# Mutations in a minibinder against a cupin domain protein

The target is a bacterial cupin type-2 domain-containing protein.

Target sequence: MRKIISSIAIFTLLGGILMANDVKDFKQPFSAGEVNPYGKFFTGITYLNSLDDGDSGRKVSIANVTFEPCARTDWHYHTKGQALVVTAGSGIYKSWGGKARIIEPGDIVKINPNEKHFHAGGATTWMAHLAIMDSNDNKTIWLEKVSDEEYKQALKEATKQPNK

Starting binder sequence: QDVIELDDGEKVEILSVNVGNDGDPKEALVQVRTSDGKKYVMEVEFEYEDDDDDDDDDDFEFDEEAMEELIEFLKKQIKKEIKKLKQ

Modelled complex:
């Protein structure tokens, strides 16, 4: 049995808006918002815009997440799951043990509770998606980084297509 | 909808819980909203008790009990930080 014996905490007011940046050249339906404040759980640069944090009694959150090329989440899961709605660009999604796939505008990614996964921009493409989550006690557990090698392998998996 | 009730009866909503668990949970980022509508993020780094048995490390799972204990720890830290703001 292990107990937490020490801690250091930093408590920061949110509410500043990082104005104007190069991300606005990426055409998408929702503003990218700010550089992702949870960026420590990502590789590369991503942006987060909280569109609905579930206030007014609604228990669904909606955020816009924008990925630069090669940017990606760590492996992670959500205790109550998540849906991604891709709105712009092109990226990849991969569940642990599954095959990586291309995700494009109009795609819905349905992520089950406790399902380990990652998602990312493409090798040369930006990607944006809405993240839709149960906001009632839905925890995100961030696991290991997705290495450059692992990401490149996932790209190869995702670009395997039937003969054209 | 997880809510912290402060000593004075004020309620603070927990909006998101993000836990870094690459081997051991060593960090968390928790977003809260205070009753005046302001939002804060608490970033916590923490250490576990020293343990002579290294093979009880489970890199891939929180069990439900461990998660509940972590959440209670985080709630205590949030109360502490909000008390500092009110001083």
């Amino acid at each position: 049995m292990r107990k937490i014996i020490s801690s250091i905490a930093i408590f920061t007011l949110l509410g500043g808006i990082l104005m104007a940046n190069d991300v606005k050249d990426f055409k998408q339906p929702f503003s990218a918002g700010e550089v992702n404040p949870y960026g420590k759980f990502f590789t590369g640069i991503t942006y987060l815009n909280s569109l609905d944090d579930g206030d007014s009694g609604r228990k669904v959150s909606i955020a816009n997440v924008t990925f630069e090329p090669c940017a990606r989440t760590d492996w992670h899961y959500h205790t109550k799951g998540q849906a991604l709605v891709v709105t712009a660009g092109s990226g990849i999604y991969k569940s642990w043990g599954g095959k990586a796939r291309i995700i494009e505008p109009g795609d819905i990614v349905k992520i089950n509770p406790n399902e380990k996964h990652f998602h990312a921009g493409g090798a040369t493409t930006w990607m944006a998606h809405l993240a839709i989550m149960d906001s009632n006690d839905n925890k995100t557990i961030w696991l290991e980084k997705v290495s450059d090698e692992e990401y490149k392998q996932a790209l190869k998996e995702a670009t395997k297509q039937p003969n054209k | 909808q997880d809510v912290i009730e402060l000593d004075d009866g004020e309620k603070v909503e927990i909006l998101s819980v993000n836990v870094g668990n690459d081997g051991d949970p060593k960090e968390a980022l928790v977003q809260v909203r205070t009753s005046d509508g302001k939002k804060y993020v608490m970033e916590v780094e923490f250490e576990y008790e020293d343990d002579d048995d290294d093979d009880d490390d489970d890199d891939f799972e929180f069990d439900e009990e461990a998660m509940e204990e972590l959440i209670e720890f985080l709630k205590k830290q949030i109360k502490k930080e909000i008390k500092k703001l009110k001083q």

All structures and binding effects described here are computed and would need to be confirmed by experiment.

## L15P

When L15P is modeled, the complex is greatly destabilized relative to the baseline, the best design so far, which here is the starting binder. L15 lies in the binder's second strand and only grazes target D53, yet the proline variant cannot be placed reliably on the target. Proline lacks a backbone NH and fits poorly in strands, so it probably disturbs the binder's sheet. The baseline is unchanged.

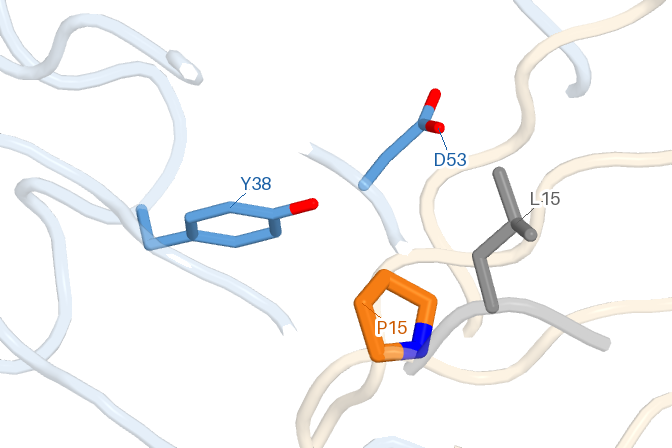
L15P, laid onto the earlier design's pose near target Y38 and D53, with the old side chain gray, the new one orange and target residues blue. Only one of the repeated predictions is pictured each time, with dashes for its possible hydrogen bonds; the text goes by what most predictions agree on, which may be fewer bonds.

## K39Y

Predicted binding by the K39Y variant trails far behind that of the baseline. K39, in the binder's fourth strand, forms a salt bridge with target D53, rests against target L14 and pairs with the L14 backbone. With tyrosine, the binding position becomes uncertain. Losing the positive charge beside an aspartate is a plausible cause, as is the bulk of the ring. Lysine stays.

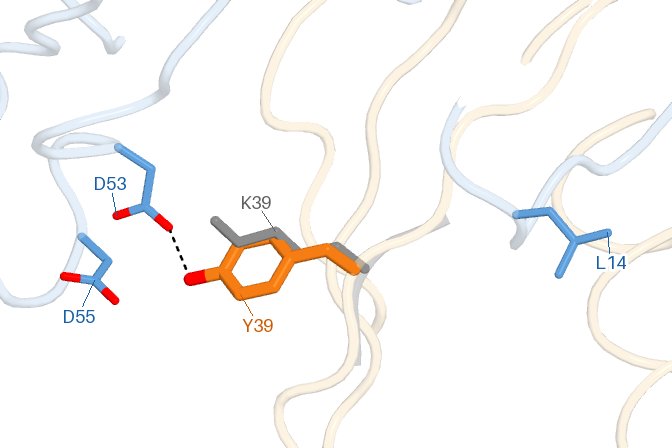
K39Y with target L14, D53 and D55.

## L29I

Variant L29I has higher predicted affinity than the baseline. In the binder's third strand, both leucine and isoleucine lie against target Y38, K40 and F41, so the contacts alone do not explain the gain. Isoleucine's β-branched side chain favors strands and may fit this largely aromatic patch more snugly. L29I joins the baseline.

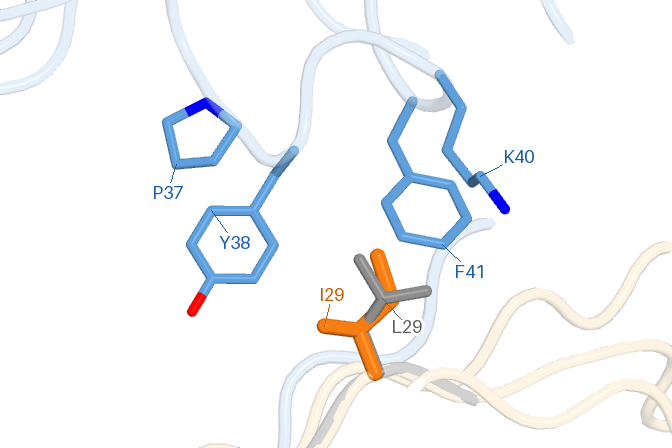
L29I with target P37, Y38, K40 and F41.

## E27D

E27D is expected to leave binding about as it is. E27, also in the binder's third strand, touches target K40 and F41 and forms a salt bridge with K40. The shorter aspartate gives up the packing but keeps the bridge, suggesting that charge matters more here than length. The baseline keeps glutamate.

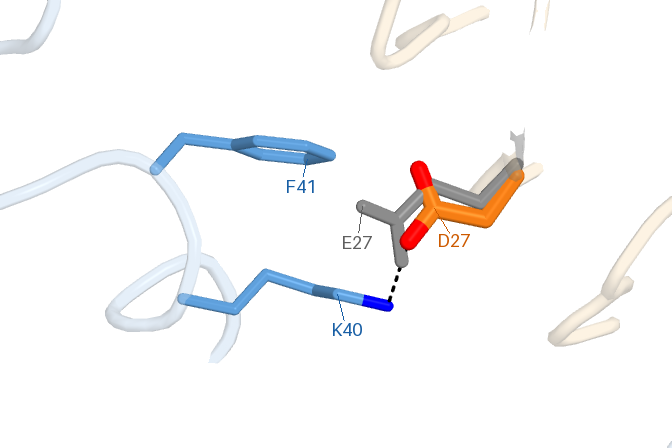
E27D with target K40 and F41.

## I29A/F62L

After I29A/F62L, the binder is predicted to bind much more loosely. Alanine at position 29 still reaches target Y38 but loses target K40 and F41. In a binder loop, leucine at position 62 preserves the contact that phenylalanine makes with target I141. Elsewhere, binder V44 and F46 gain contacts with target A9 and S7, while binder Q77 loses its hydrogen bond to S7. This candidate alone cannot apportion the loss between the mutations, and neither is kept.

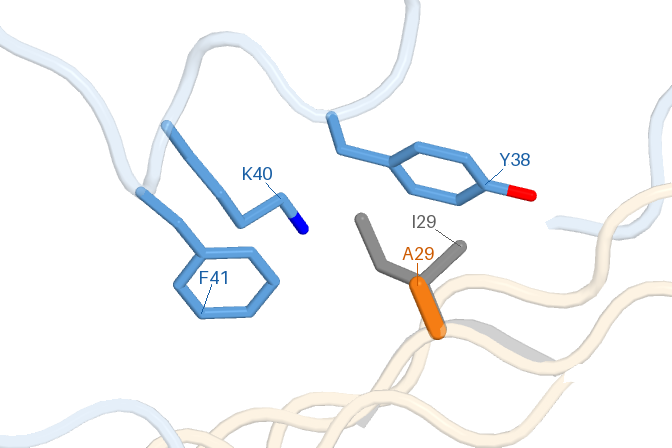
I29A with target Y38, K40 and F41.

## Q1L

Carrying Q1L, the modeled complex appears about as stable as the baseline. Glutamine at the binder's N-terminus hydrogen bonds to target S135 and the backbone of target G54. Leucine cannot make these bonds and retains only a main-chain bond to target N136. Exposed polar contacts at a flexible terminus compete with water, which may explain why they seem dispensable. The mutation is not adopted.

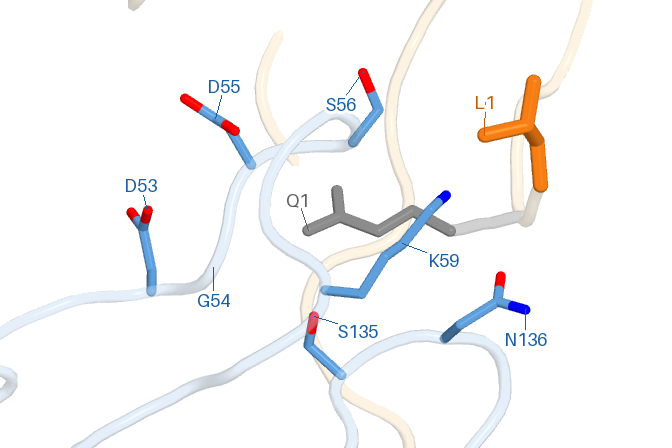
Q1L with target D53, G54, S135, N136 and neighboring residues.

## D2Y

When D2Y is modeled, the complex is destabilized. D2, in the binder's N-terminal loop, sits near the like charge of target D137. Tyrosine removes that pairing, lies along target S135, N136 and D137, and hydrogen bonds to the backbone of D137 and N138.

Farther away, binder V44 gains a contact with target A9 and binder D63 a salt bridge with target R2. However, binder E27 loses target F41, and binder E47 and Q77 lose hydrogen bonds to target S6 and S7. The local gains may come at the expense of the wider fit. Aspartate stays.

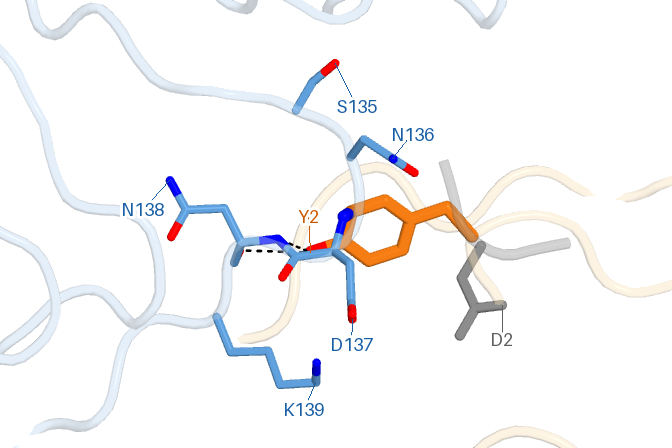
D2Y with target S135, N136, D137, N138 and K139.

## I29A

Predicted binding by the I29A variant trails that of the baseline. As in the double mutant, alanine touches target Y38 but falls short of K40 and F41, and the same shifts occur around target S7 and A9. A methyl group seems too small to cover this patch. The loss is smaller than with I29A/F62L, suggesting that F62L also does harm in that pair despite keeping its contact. Isoleucine is retained.

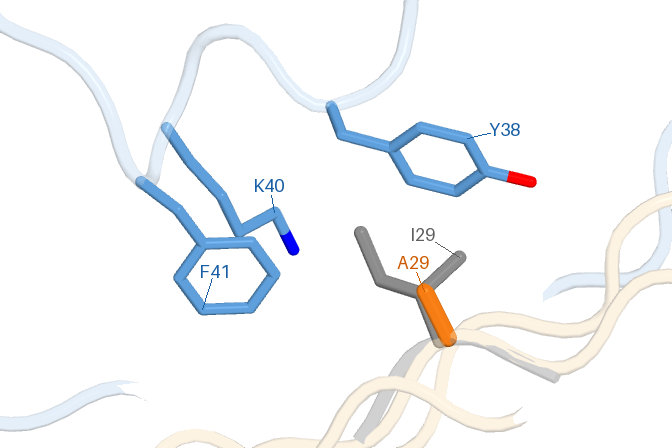
I29A with target Y38, K40 and F41.

## F62A

Variant F62A has lower predicted affinity than the baseline. Alanine makes no persistent target contact in place of the ring's contact with target I141. Binder M67 also loses I141, and binder Q77 loses its bond to target S7. New contacts from binder E49, E61 and A66 to target K3, Y77 and M1, respectively, do not make up the difference. Together with the leucine result, this suggests that a large hydrophobic side chain helps enclose I141. Phenylalanine stays.

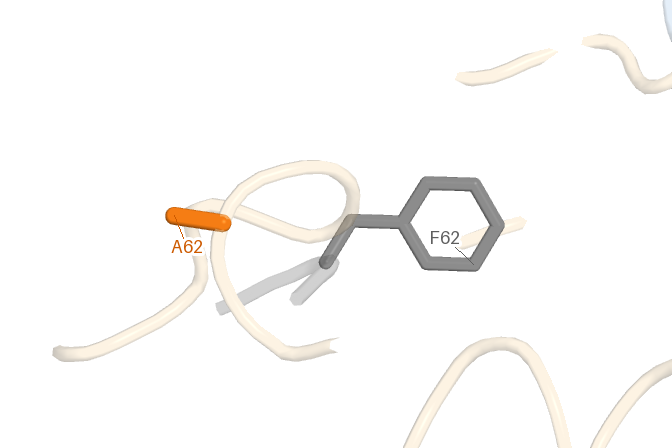
F62A, with the old binder laid onto the new pose and no target residue close enough to be drawn.

## V19F

V19F is expected to weaken binding greatly. V19, in the binder's second strand, forms backbone hydrogen bonds with target T140 and W142 and nestles against I141 between them. Phenylalanine keeps these interactions, but binder M67 loses I141 while binder A66 picks up target M1. The larger ring may crowd the hydrophobic cluster and push the binder's helix aside. The baseline keeps valine.

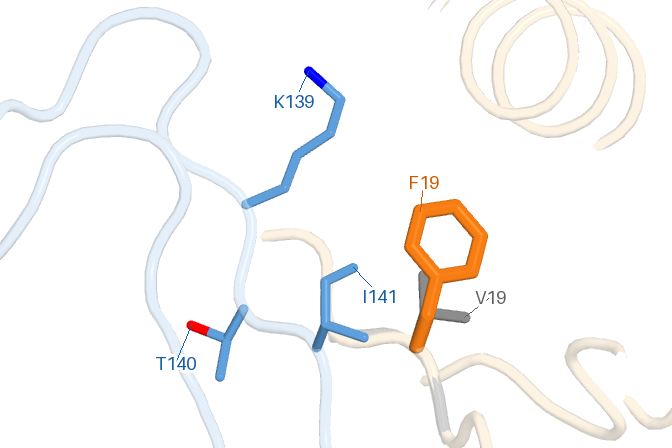
V19F with target K139, T140 and I141.

## E43L

After E43L, the binder is predicted to bind more loosely. Both residues, in the binder's fourth strand, make the same backbone hydrogen bond with target I10, so the direct contacts leave the loss unexplained. Glutamate does form a salt bridge with target K40 in the starting model, though not clearly in the baseline, and leucine may forfeit a favorable attraction to that lysine. Glutamate is retained.

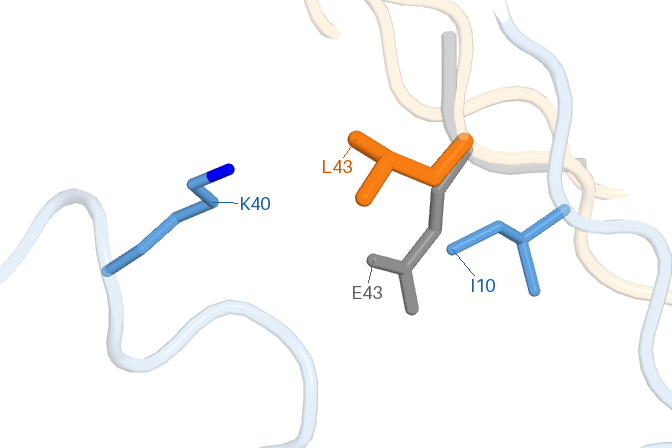
E43L with target I10 and K40.

## S16M

Carrying S16M, the modeled complex appears less stable than the baseline. Serine, in the binder's second strand, only brushes target Y38. Methionine settles against that ring, and binder Q1 and D2 gain contacts around target N136 and D137. These additions do not account for the decline, although confining a long, flexible side chain can cost more than its packing returns. Serine stays.

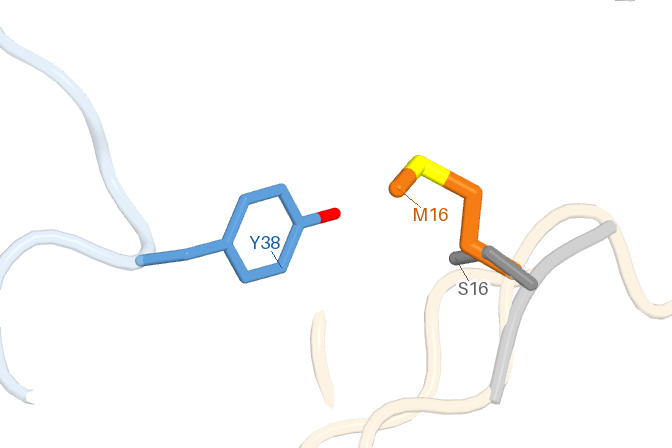
S16M with target Y38.

## Q1R/V41F

When Q1R/V41F is modeled, the complex is stabilized. Arginine preserves the terminal hydrogen bonds to target G54, S135 and N136 and adds one to the backbone of target D53, bringing positive charge to an acidic loop. In the binder's fourth strand, phenylalanine keeps valine's backbone bond with target T12 and contact with target L14, and extends to target P37 and Y38. Proline and tyrosine are good partners for an aromatic ring. Either mutation could supply the gain, as neither is tested alone. Both enter the baseline.

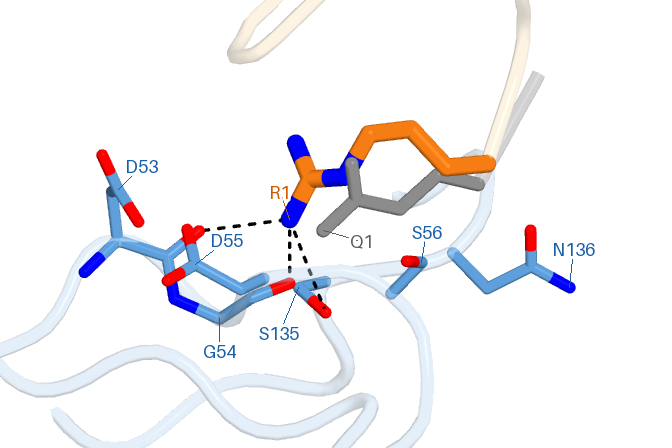
Q1R with target D53, G54, D55, S56, S135 and N136.

## R1I/L70F

Predicted binding by the R1I/L70F variant trails that of the baseline. Isoleucine loses the hydrogen bonds to target D53, G54 and S135, leaving the main-chain bond to N136. In the binder's helix, L70 lightly touches target I4, whereas phenylalanine finds no lasting target contact. Binder Y48, F62 and F73 also lose their contacts with target R2, I141 and I4, respectively. Since Q1L is tolerated, disturbed packing around the helix is a plausible cause, but the two effects are not separated. Neither mutation is kept.

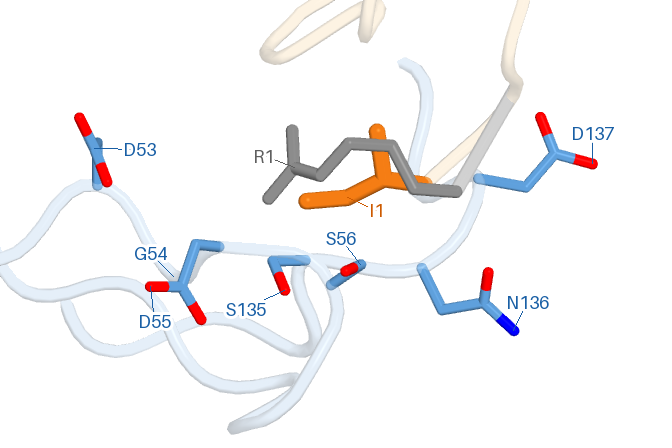
R1I with target D53, G54, S135, N136 and neighboring residues.

## N21V

Variant N21V has higher predicted affinity than the baseline. N21, in the loop after the binder's second strand, contributes a backbone hydrogen bond with target W142. Valine keeps it and adds a nonpolar contact with target I141, while binder Y40 gains a contact with target T12. A compact hydrophobic side chain probably extends the cluster around I141 without crowding it. N21V is carried forward.

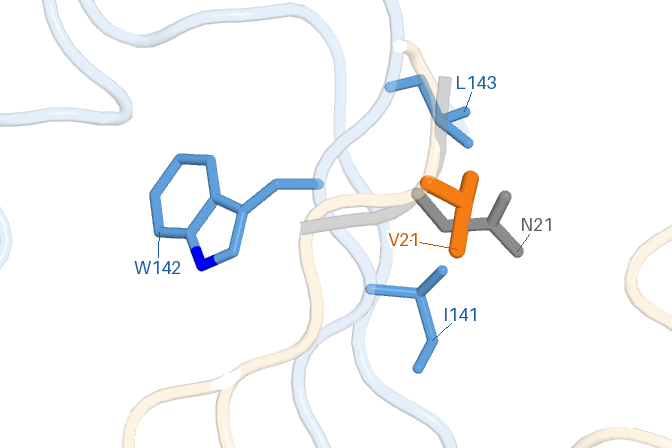
N21V with target I141, W142 and L143.

## The resulting design

The best design carries Q1R/N21V/L29I/V41F. It is predicted to bind far better than the starting binder, and its interface is modeled with confidence.

Final binder sequence: RDVIELDDGEKVEILSVNVGVDGDPKEAIVQVRTSDGKKYFMEVEFEYEDDDDDDDDDDFEFDEEAMEELIEFLKKQIKKEIKKLKQ

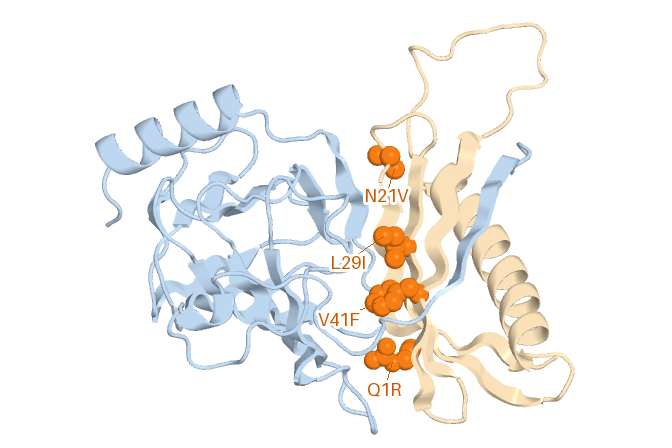
The whole final complex, with the target pale blue, the binder pale orange and side chains that differ from the start shown as orange spheres.

## What this target wants from a binder

The predictions favor a binder that pairs backbones with two target segments. Binder V17, V19 and V21 run along target T140 to W142, while binder residues 41 to 49 follow the target's N-terminal segment. The latter pairing shifts by about one residue between the starting and final models, so its exact register is less certain.

Around target I141, the models favor compact valines at binder positions 19 and 21, supported by F62 and M67. The target patch of P37, Y38 and F41 suits isoleucine at binder position 29 and accommodates phenylalanine at 41, whose benefit is seen only together with Q1R. Complementary charges are also favored: acidic residues at binder positions 27 and 43 near target K40, and lysine at 39 near target D53.

The predictions argue against proline at binder position 15, tyrosine at 39, a bulky ring at 19, and trimming 29 or 62 to alanine. They also discourage adding bulk simply to gain contacts, since D2Y and S16M both touch more of the target yet are expected to bind less well.